Replacements in a minibinder against a bacterial response regulator

Target, a bacterial response regulator: MQRIFLIEDDEAIATQIQQHFQHWGLQTTIANDFQQIMKEVRSVDPALVIIDIQLPAYDGFHWCREIRAESKIPIIFLSSRDQPMDSIMAMQLGADDYVQKPFHMDVLLSKIQALLRRTYEYTKVEKETVHQWNGIQIDYARSVLLRNHRQVELTKNEQFILKVLLEKPDEIVSRDDLMRRLWDDERFVNDNTLTVNVNRLRHKLSDIGLDDVIETKKGLGYVAVTKGNLAT

Starting binder, 78 residues: MTKEELKRAFDRVDAIARIYEAMIIQVKRFIREVRRRGPSGENRREERELQEILRYLNGEYAPLARELSRLTEMIRRQ

Predicted structure:
Amino acid sequence: MQRIFLIEDDEAIATQIQQHFQHWGLQTTIANDFQQIMKEVRSVDPALVIIDIQLPAYDGFHWCREIRAESKIPIIFLSSRDQPMDSIMAMQLGADDYVQKPFHMDVLLSKIQALLRRTYEYTKVEKETVHQWNGIQIDYARSVLLRNHRQVELTKNEQFILKVLLEKPDEIVSRDDLMRRLWDDERFVNDNTLTVNVNRLRHKLSDIGLDDVIETKKGLGYVAVTKGNLAT
Amino acid sequence: MTKEELKRAFDRVDAIARIYEAMIIQVKRFIREVRRRGPSGENRREERELQEILRYLNGEYAPLARELSRLTEMIRRQ
Repeated sequence: MQRIFLIEDDEAIATQIQQHFQHWGLQTTIANDFQQIMKEVRSVDPALVIIDIQLPAYDGFHWCREIRAESKIPIIFLSSRDQPMDSIMAMQLGADDYVQKPFHMDVLLSKIQALLRRTYEYTKVEKETVHQWNGIQIDYARSVLLRNHRQVELTKNEQFILKVLLEKPDEIVSRDDLMRRLWDDERFVNDNTLTVNVNRLRHKLSDIGLDDVIETKKGLGYVAVTKGNLAT
Repeated sequence: MTKEELKRAFDRVDAIARIYEAMIIQVKRFIREVRRRGPSGENRREERELQEILRYLNGEYAPLARELSRLTEMIRRQ
């Protein structure tokens, strides 16, 4: 059962979320002391954190920064309808998603399940096994690539693209197939988003000495090449 | 340009692209929220205004995506 930590000072909303999620195998712990949030986060060790932006003492952005200083736990914000800039700030601060109040519980649940699936599906299925390709070690649980004592971190989108390409190495994965698999992610908004994230992935692979291992097949898609000649 | 200079150029363009990406994501969320309220004259007008903003942002984002692709190719050729 995956653990959810909920930082929400409205007890009625918090209880409704907790009760709804219980039916879906999500154990929800509600924050008790808004001055000691990080102590509670460490104690619960959650798979995902839900943060209301409007909180007593420090706002939700403060706690997002504190959590990000220690972990890559997925964060989803609850935002107010009358504060539209809050959602823009949340995404720039590295939140994984947000839900605007008032919200339907099934919408929040759907976003949480998608984010948990995207973040942890590899870990549960593969027992956190390190995957090797072209002389690098791909640690999906930590979202890192390791090669020759060099390390680079991948974003969730970069890791997902790489994971999809490596399901069929040396085979073309069409742009449409990649877009369809990313369609559930509201942040993946158009064809240019795929292009940008593939180039970000290429940039990071180049940083650890792997050039020309993600090929564009014009008009068709992308391929991860497994010819593992590691010459510089 | 050297490979390191090209990588720094990539990073600078990418920083701008991330800003537009965040704005596009947020505007699309606003559009979905307006649609959830149901059809009304006010809601249709608000959606049209948001769609115009989205079109502008996509227009600014597209050349950034092309520039990142160009810089990636230049880095590869080094």

All structures and changes in binding described here were computed, not measured.

1. With T72M applied, predicted binding was enhanced. Thr72, on the binder's second helix, had rested against the target's Asn199 and Arg202. Methionine kept both and also reached His203, so a longer, flexible, nonpolar side chain probably filled this site better. Elsewhere, the binder's Phe10 met the target's Arg200 and its Arg29 gained a hydrogen bond to Tyr98. This design became the current lead.

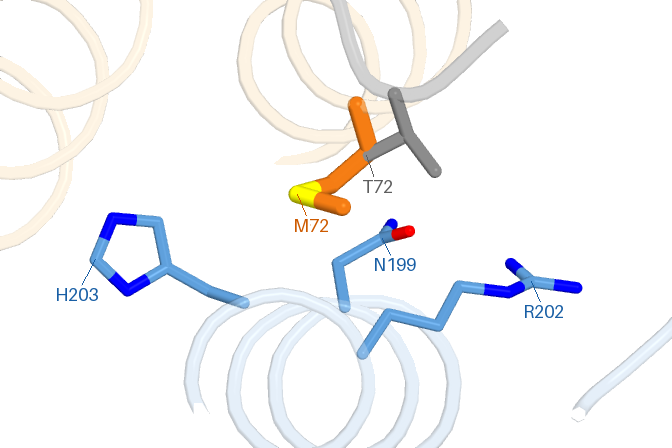
T72M beside the target's Asn199, Arg202 and His203, with the old side chain gray, the new one orange and target residues blue. The close-ups each come from a single predicted structure, whose polar contacts are dashed; some don't hold up in repeat predictions, and the text doesn't count them.

2. The design with D14E, I24S and E33D was judged a far poorer binder in the prediction, and could not be placed reliably on the target. All three positions lay on the first helix. Asp14 had formed a salt bridge with the target's Arg200, Ile24 had covered Val189, and Glu33 had only grazed Arg81. A longer acid might have misaligned the bridge, and serine offered little to a valine, but the effects could not be separated.

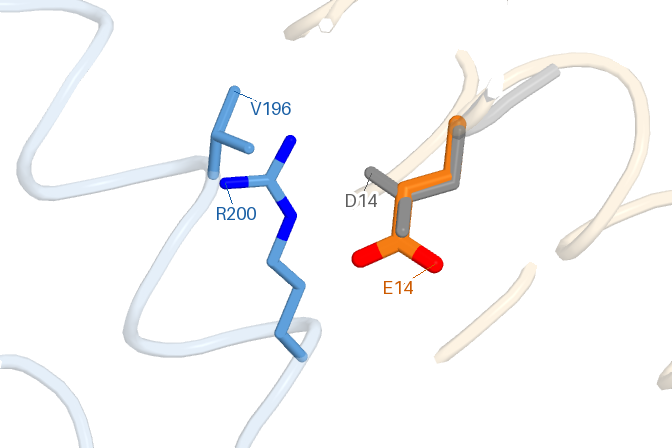
D14E laid onto the earlier design's pose, with the target's Val196 and Arg200.

3. When M72A was introduced into the current lead, predicted binding was greatly weakened. Alanine still touched the target's Asn199 but fell short of Arg202 and His203. Together with the threonine result, this suggested that position 72 needed enough length to lie across this stretch of target helix. The lead kept its methionine.

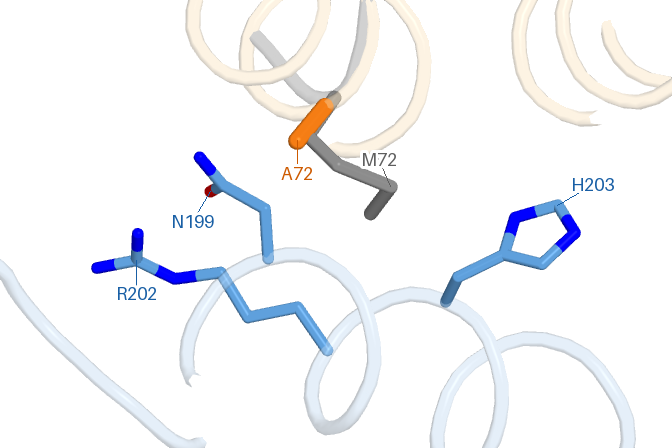
M72A with the target's Asn199, Arg202 and His203.

4. Once E21D was in place, the binder was predicted to bind about as before. Aspartate, though a methylene shorter, preserved the first-helix salt bridge that Glu21 had made with the target's Arg200, so charge seemed to matter more than reach here. The binder's neighboring Ala22 lost touch with the target's Ile88 and Met91, with no evident net cost. The replacement was not carried forward.

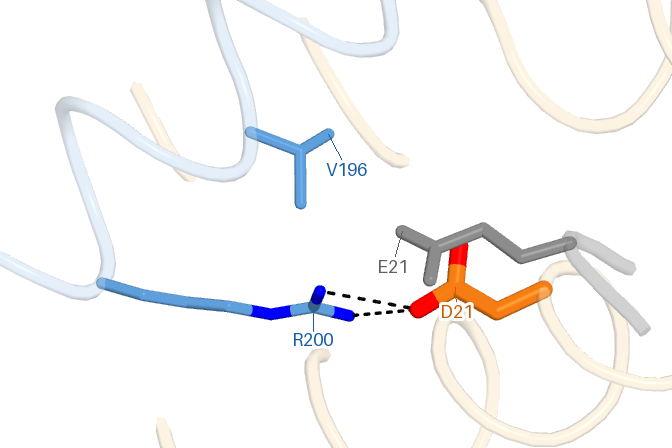
E21D with the target's Val196 and Arg200.

5. Carrying K3Q, the binder was expected to attach less firmly. Lys3, at the start of the first helix, had paired with Asp211 in a target loop, whereas neutral glutamine found no lasting partner. The lost salt bridge was the likeliest cause, although the binder's distant Arg29 also gave up its hydrogen bonds to the target's Tyr98. Lys3 stayed.

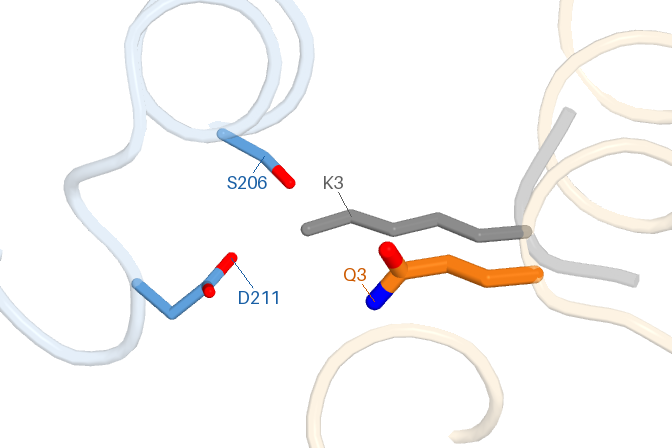
K3Q with the target's Ser206 and Asp211.

6. The I25Q, S69L and R76I form of the binder gripped far less tightly in the model, with no dependable placement, and was dropped. On the first helix, Ile25 had lain against the target's Arg187 and Val189. On the second, Ser69 had hydrogen-bonded to Asn199 and Arg76 had formed a salt bridge with Asp212. Each replacement reversed the polarity of a contacting side chain, so any or all could have contributed.

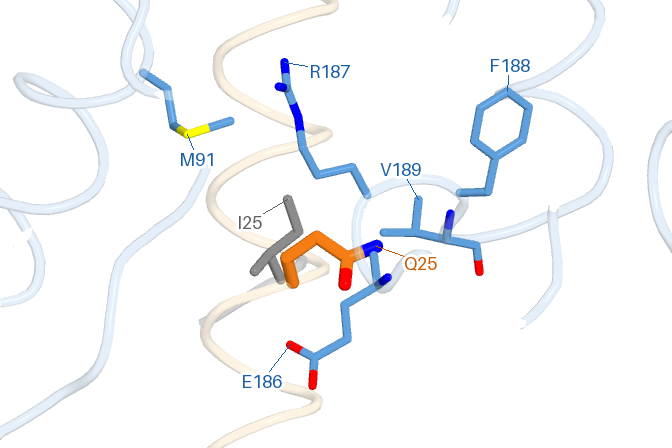
I25Q laid onto the earlier design's pose, with the target's Met91, Glu186, Arg187, Phe188 and Val189.

7. With I19D applied, predicted binding was reduced, and the lead stood. The binder's Ile19 had only brushed the target's Gln92, and aspartate made no persistent contact, which hardly explained the loss. Aspartate is a poor mid-helix residue and may have disturbed the first helix: nearby, the binder's Ala22 lost the target's Ile88, and its Gln26 lost a hydrogen bond to Tyr98.

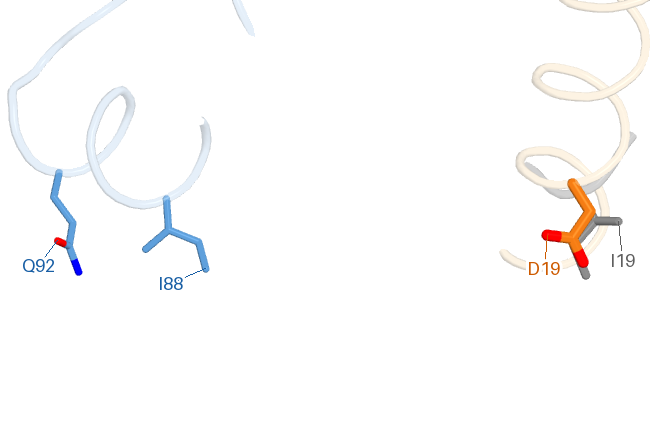
I19D with the target's Ile88 and Gln92.

8. For the A22L, Y61F and S69I design, the computed verdict was a severely impaired binder whose position was uncertain. The binder's small Ala22 had fitted against the target's Ile88 and Met91, where leucine might have been crowded. Tyr61, on the second helix, had spread across Asn190, Asn192, Thr193 and Val196, a largely polar patch that plausibly suited its hydroxyl. Isoleucine could not make Ser69's hydrogen bond to Asn199. No single cause was isolated, and none of the three was kept.

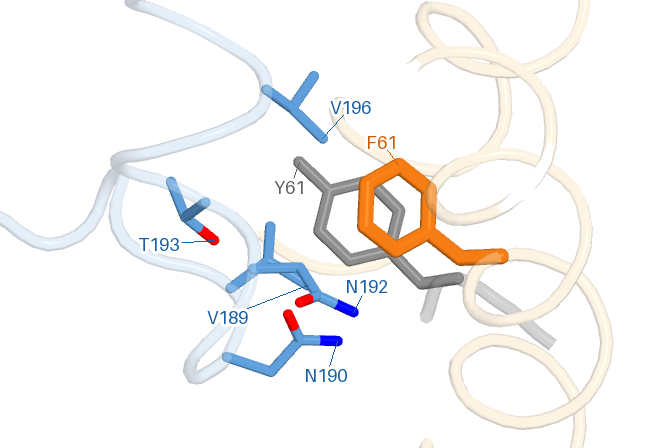
Y61F with the target's Val189, Asn190, Asn192, Thr193 and Val196.

9. When K3S was introduced into the current lead, predicted binding was weakened. Like glutamine, serine lost the salt bridge to the target's Asp211 and put nothing in its place. Hydrogen bonds from the binder's Gln26 and Arg29 to the target's Tyr98 also disappeared. Since neutral residues of different sizes both fared worse, the positive charge was probably what counted, and lysine was retained.

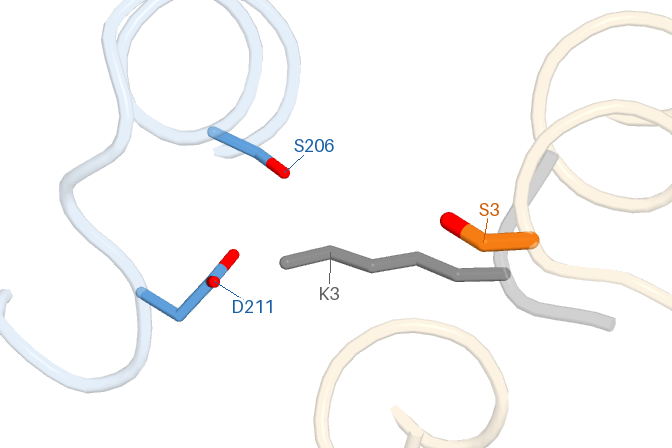
K3S with the target's Ser206 and Asp211.

10. Once K28N was made, modelled binding stayed about the same. Lys28, on the first helix, had donated a hydrogen bond to the backbone of the target's Val189. The shorter asparagine scarcely reached that residue, and the binder's Ile25 lost contact with it too. The hydrogen bond apparently added little, perhaps because water could readily replace it. The lead was unchanged.

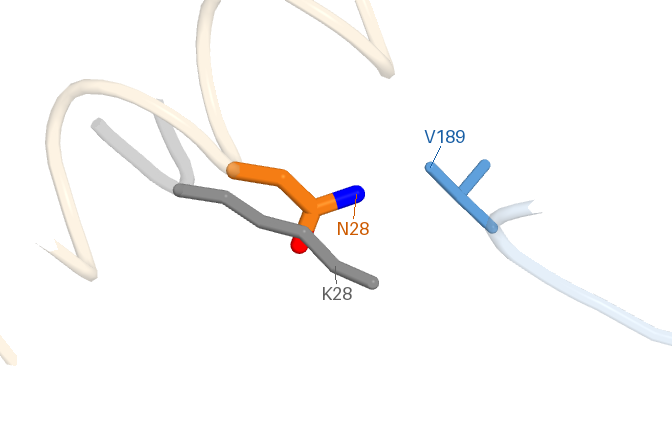
K28N with the target's Val189.

11. Carrying K7M, R37K and Y61R, the binder was predicted to attach far less firmly, in no well-defined arrangement, and was set aside. The binder's Lys7 had lain along the target's His203, hydrogen-bonded to Ser206 and paired with Asp207; methionine could mimic only the packing. Arginine at 61 removed the aromatic ring from the patch around the target's Asn192 and Val196. Arg37 had no regular target partner, making the other two replacements likelier, though unproven, causes.

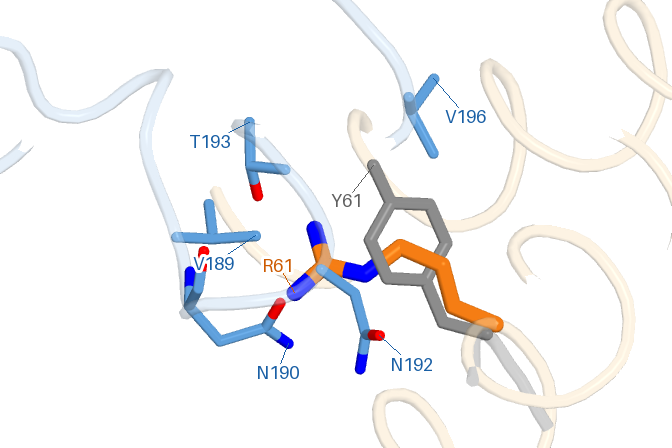
Y61R laid onto the earlier design's pose, with the target's Val189, Asn190, Asn192, Thr193 and Val196.

12. The F10Y, R18V and R32K form had a far weaker predicted grip and no trustworthy placement, so the lead remained. Along the first helix, Phe10 had nestled against the target's Asn199, Arg200 and His203, possibly leaving no room for a hydroxyl. Arg18 had leaned on Arg200 despite their like charges, and Arg32 had bridged to Glu186. Valine removed a repulsion but also shortened the side chain, while lysine preserved the charge. Their separate effects remained unknown.

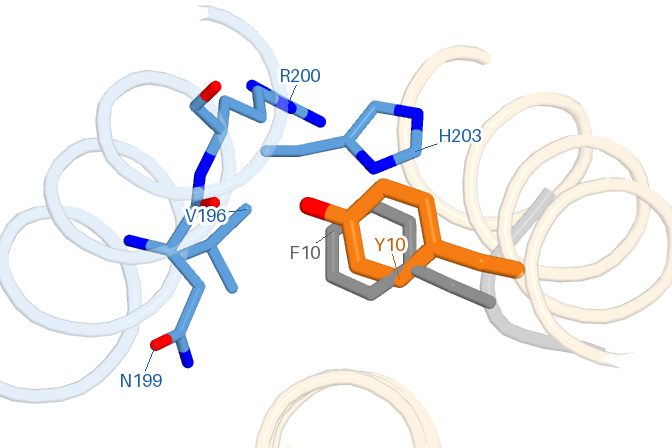
F10Y with the target's Val196, Asn199, Arg200 and His203.

13. With D14T applied, predicted binding fell sharply and the complex could no longer be modelled with confidence. This time the binder's Asp14 was replaced alone. Threonine had no charge with which to pair with the target's Arg200, and its branched side chain is a mediocre helix former. The earlier design containing glutamate had also fared badly, so aspartate's geometry may have mattered as well, although other replacements clouded that comparison. Asp14 stayed.

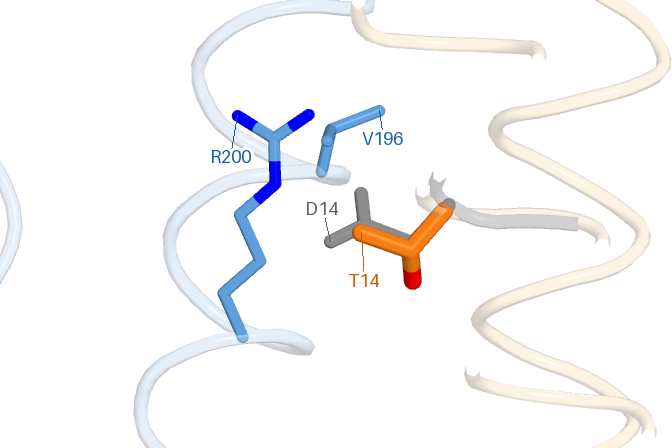
D14T laid onto the earlier design's pose, with the target's Val196 and Arg200.

14. The design combining A15R, S40G and M72Q was predicted to be an impaired binder and was not kept. The binder's Ala15 had just skimmed the target's Gln92, and arginine made no stable contact; position 40, in the binder's loop, made none before or after. Glutamine at 72 reached the target's Asn199, Arg202 and His203 just as methionine had. Methionine's nonpolar character might therefore have mattered beyond its length, but the other replacements could equally have been responsible.

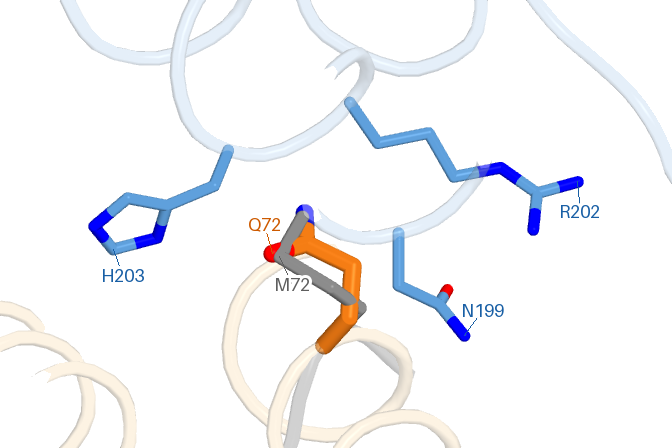
M72Q with the target's Asn199, Arg202 and His203.

15. When A17E was introduced into the current lead, predicted binding was greatly weakened, leaving no credible model of the complex. Ala17, on the first helix, had lightly touched the target's Arg200, so an acid might have seemed suitable. However, the target's nonpolar Val196 was also close, and the binder's Asp14 and Glu21 already flanked the position. Partial burial of a charge between two like charges was a plausible explanation. The replacement was discarded.

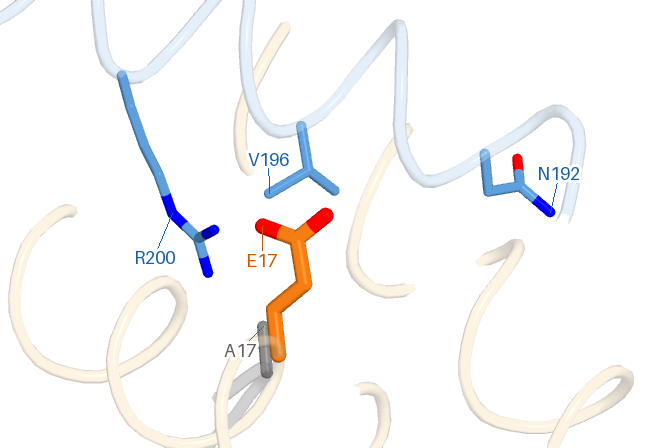
A17E laid onto the earlier design's pose, with the target's Asn192, Val196 and Arg200.

16. Once A17I, Q26M and E42A were introduced, the binder was predicted to bind more tightly. Isoleucine at 17 reached the target's Val196, a nonpolar pairing consistent with glutamate's poor showing there. Position 26 traded hydrogen bonds to the target's Tyr98 and Gln100 for methionine packing against Pro84. Position 42, on the second helix, stayed clear of the target. The binder's Tyr61 also gained contact with Val189, and its Leu68 with Asn199. Better nonpolar packing probably helped, though no replacement could be credited alone. All three went into the current lead.

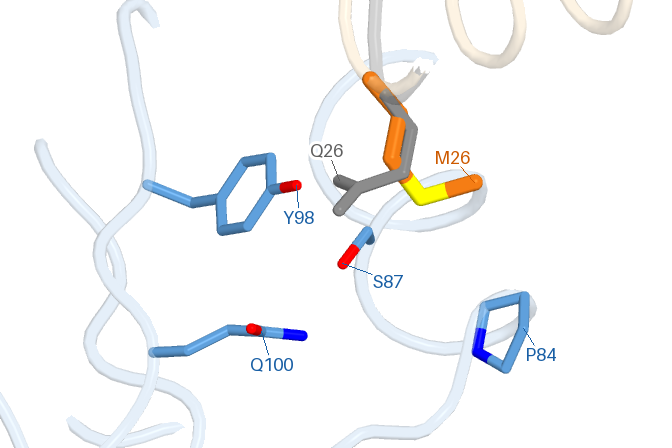
Q26M with the target's Pro84, Ser87, Tyr98 and Gln100.

17. Carrying R18T, E21Q and I75K, the binder was expected to attach much less firmly, and the lead stood. Threonine at 18 exchanged a like-charge encounter with the target's Arg200 for a hydrogen bond. Glutamine at 21 lost the salt bridge to Arg200 and bonded to the backbone of Arg187. Lysine at 75, on the second helix, hydrogen-bonded to the target's Ser206, which isoleucine had only grazed. Meanwhile, the binder's Lys7 lost its own bond to Ser206, and its Arg29 lost a salt bridge to Asp97. The new hydrogen bonds seemingly did not repay the lost ion pairs, though no one replacement could be blamed.

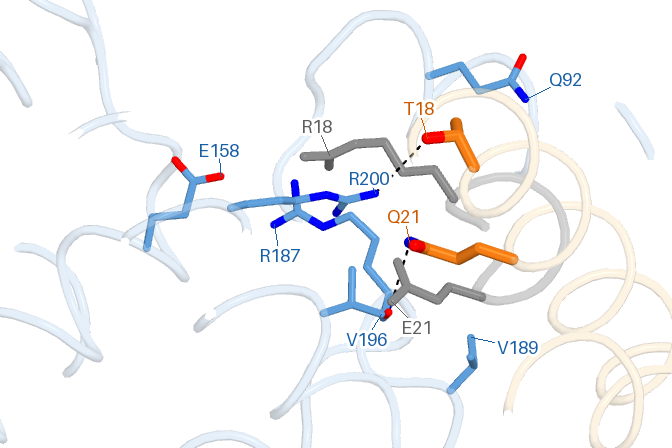
E21Q and R18T with the target's Gln92, Glu158, Arg187, Val189, Val196 and Arg200.

18. The E21I, R32E and L68S form gripped far less tightly in the prediction and could not be positioned reliably, so it was not carried forward. Isoleucine at 21 removed an acid partner of the target's Arg200. Glutamate at 32 put a negative charge where arginine had paired with the target's Glu186. Serine at 68 withdrew the second-helix leucine that had covered Val196 and Asn199. Each was a plausible liability, but their shares were unresolved.

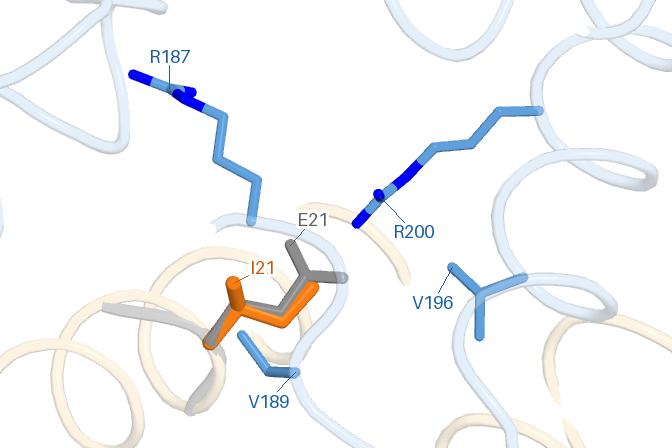
E21I laid onto the earlier design's pose, with the target's Arg187, Val189, Val196 and Arg200.

The best design overall was design 16, which carried A17I, Q26M, E42A and T72M. It was predicted to bind far better than the starting binder, with a confidently modelled interface.

Final binder: MTKEELKRAFDRVDAIIRIYEAMIIMVKRFIREVRRRGPSGANRREERELQEILRYLNGEYAPLARELSRLMEMIRRQ

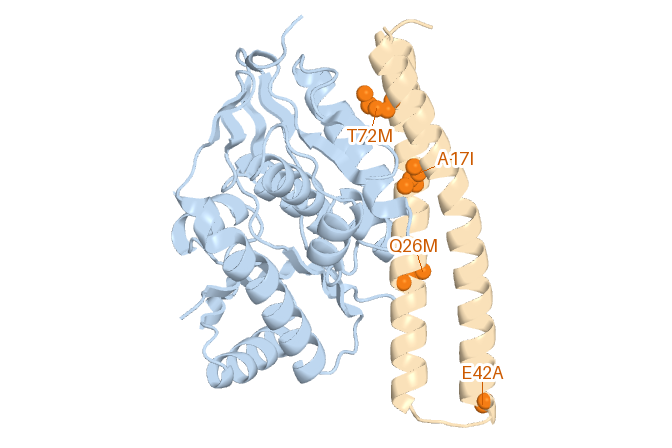
The whole final complex, with the target pale blue, the binder pale orange and side chains that differ from the start as orange spheres.

The predictions favored nonpolar packing along the target helix from Asn192 to Asp207, supported by well-placed salt bridges. The clearest evidence came from single replacements in the binder. Position 72 did best with methionine spanning the target's Asn199, Arg202 and His203, position 14 with aspartate facing Arg200, and position 3 with lysine facing Asp211. Position 21 accepted either acid opposite Arg200, and Lys28 could give way to asparagine.

Combined replacements gave weaker support for nonpolar side chains at binder positions 17 and 26, against the target's Val196 and Pro84. They also argued for preserving the binder's aromatic Phe10 and Tyr61, its aliphatic Ile24, Ile25 and Leu68, its small Ala22, and Ser69 as a hydrogen-bond partner for the target's Asn199. Basic residues at 7, 32 and 76 suited the target's Asp207, Glu186 and Asp212, and the binder's Arg29 paired with Asp97 and Glu186, although it was never varied.

The predictions disfavored shortening position 72, neutralizing position 3 or 14, and placing glutamate at 17 or aspartate at 19, even though the original side chains at those last two positions hardly met the target.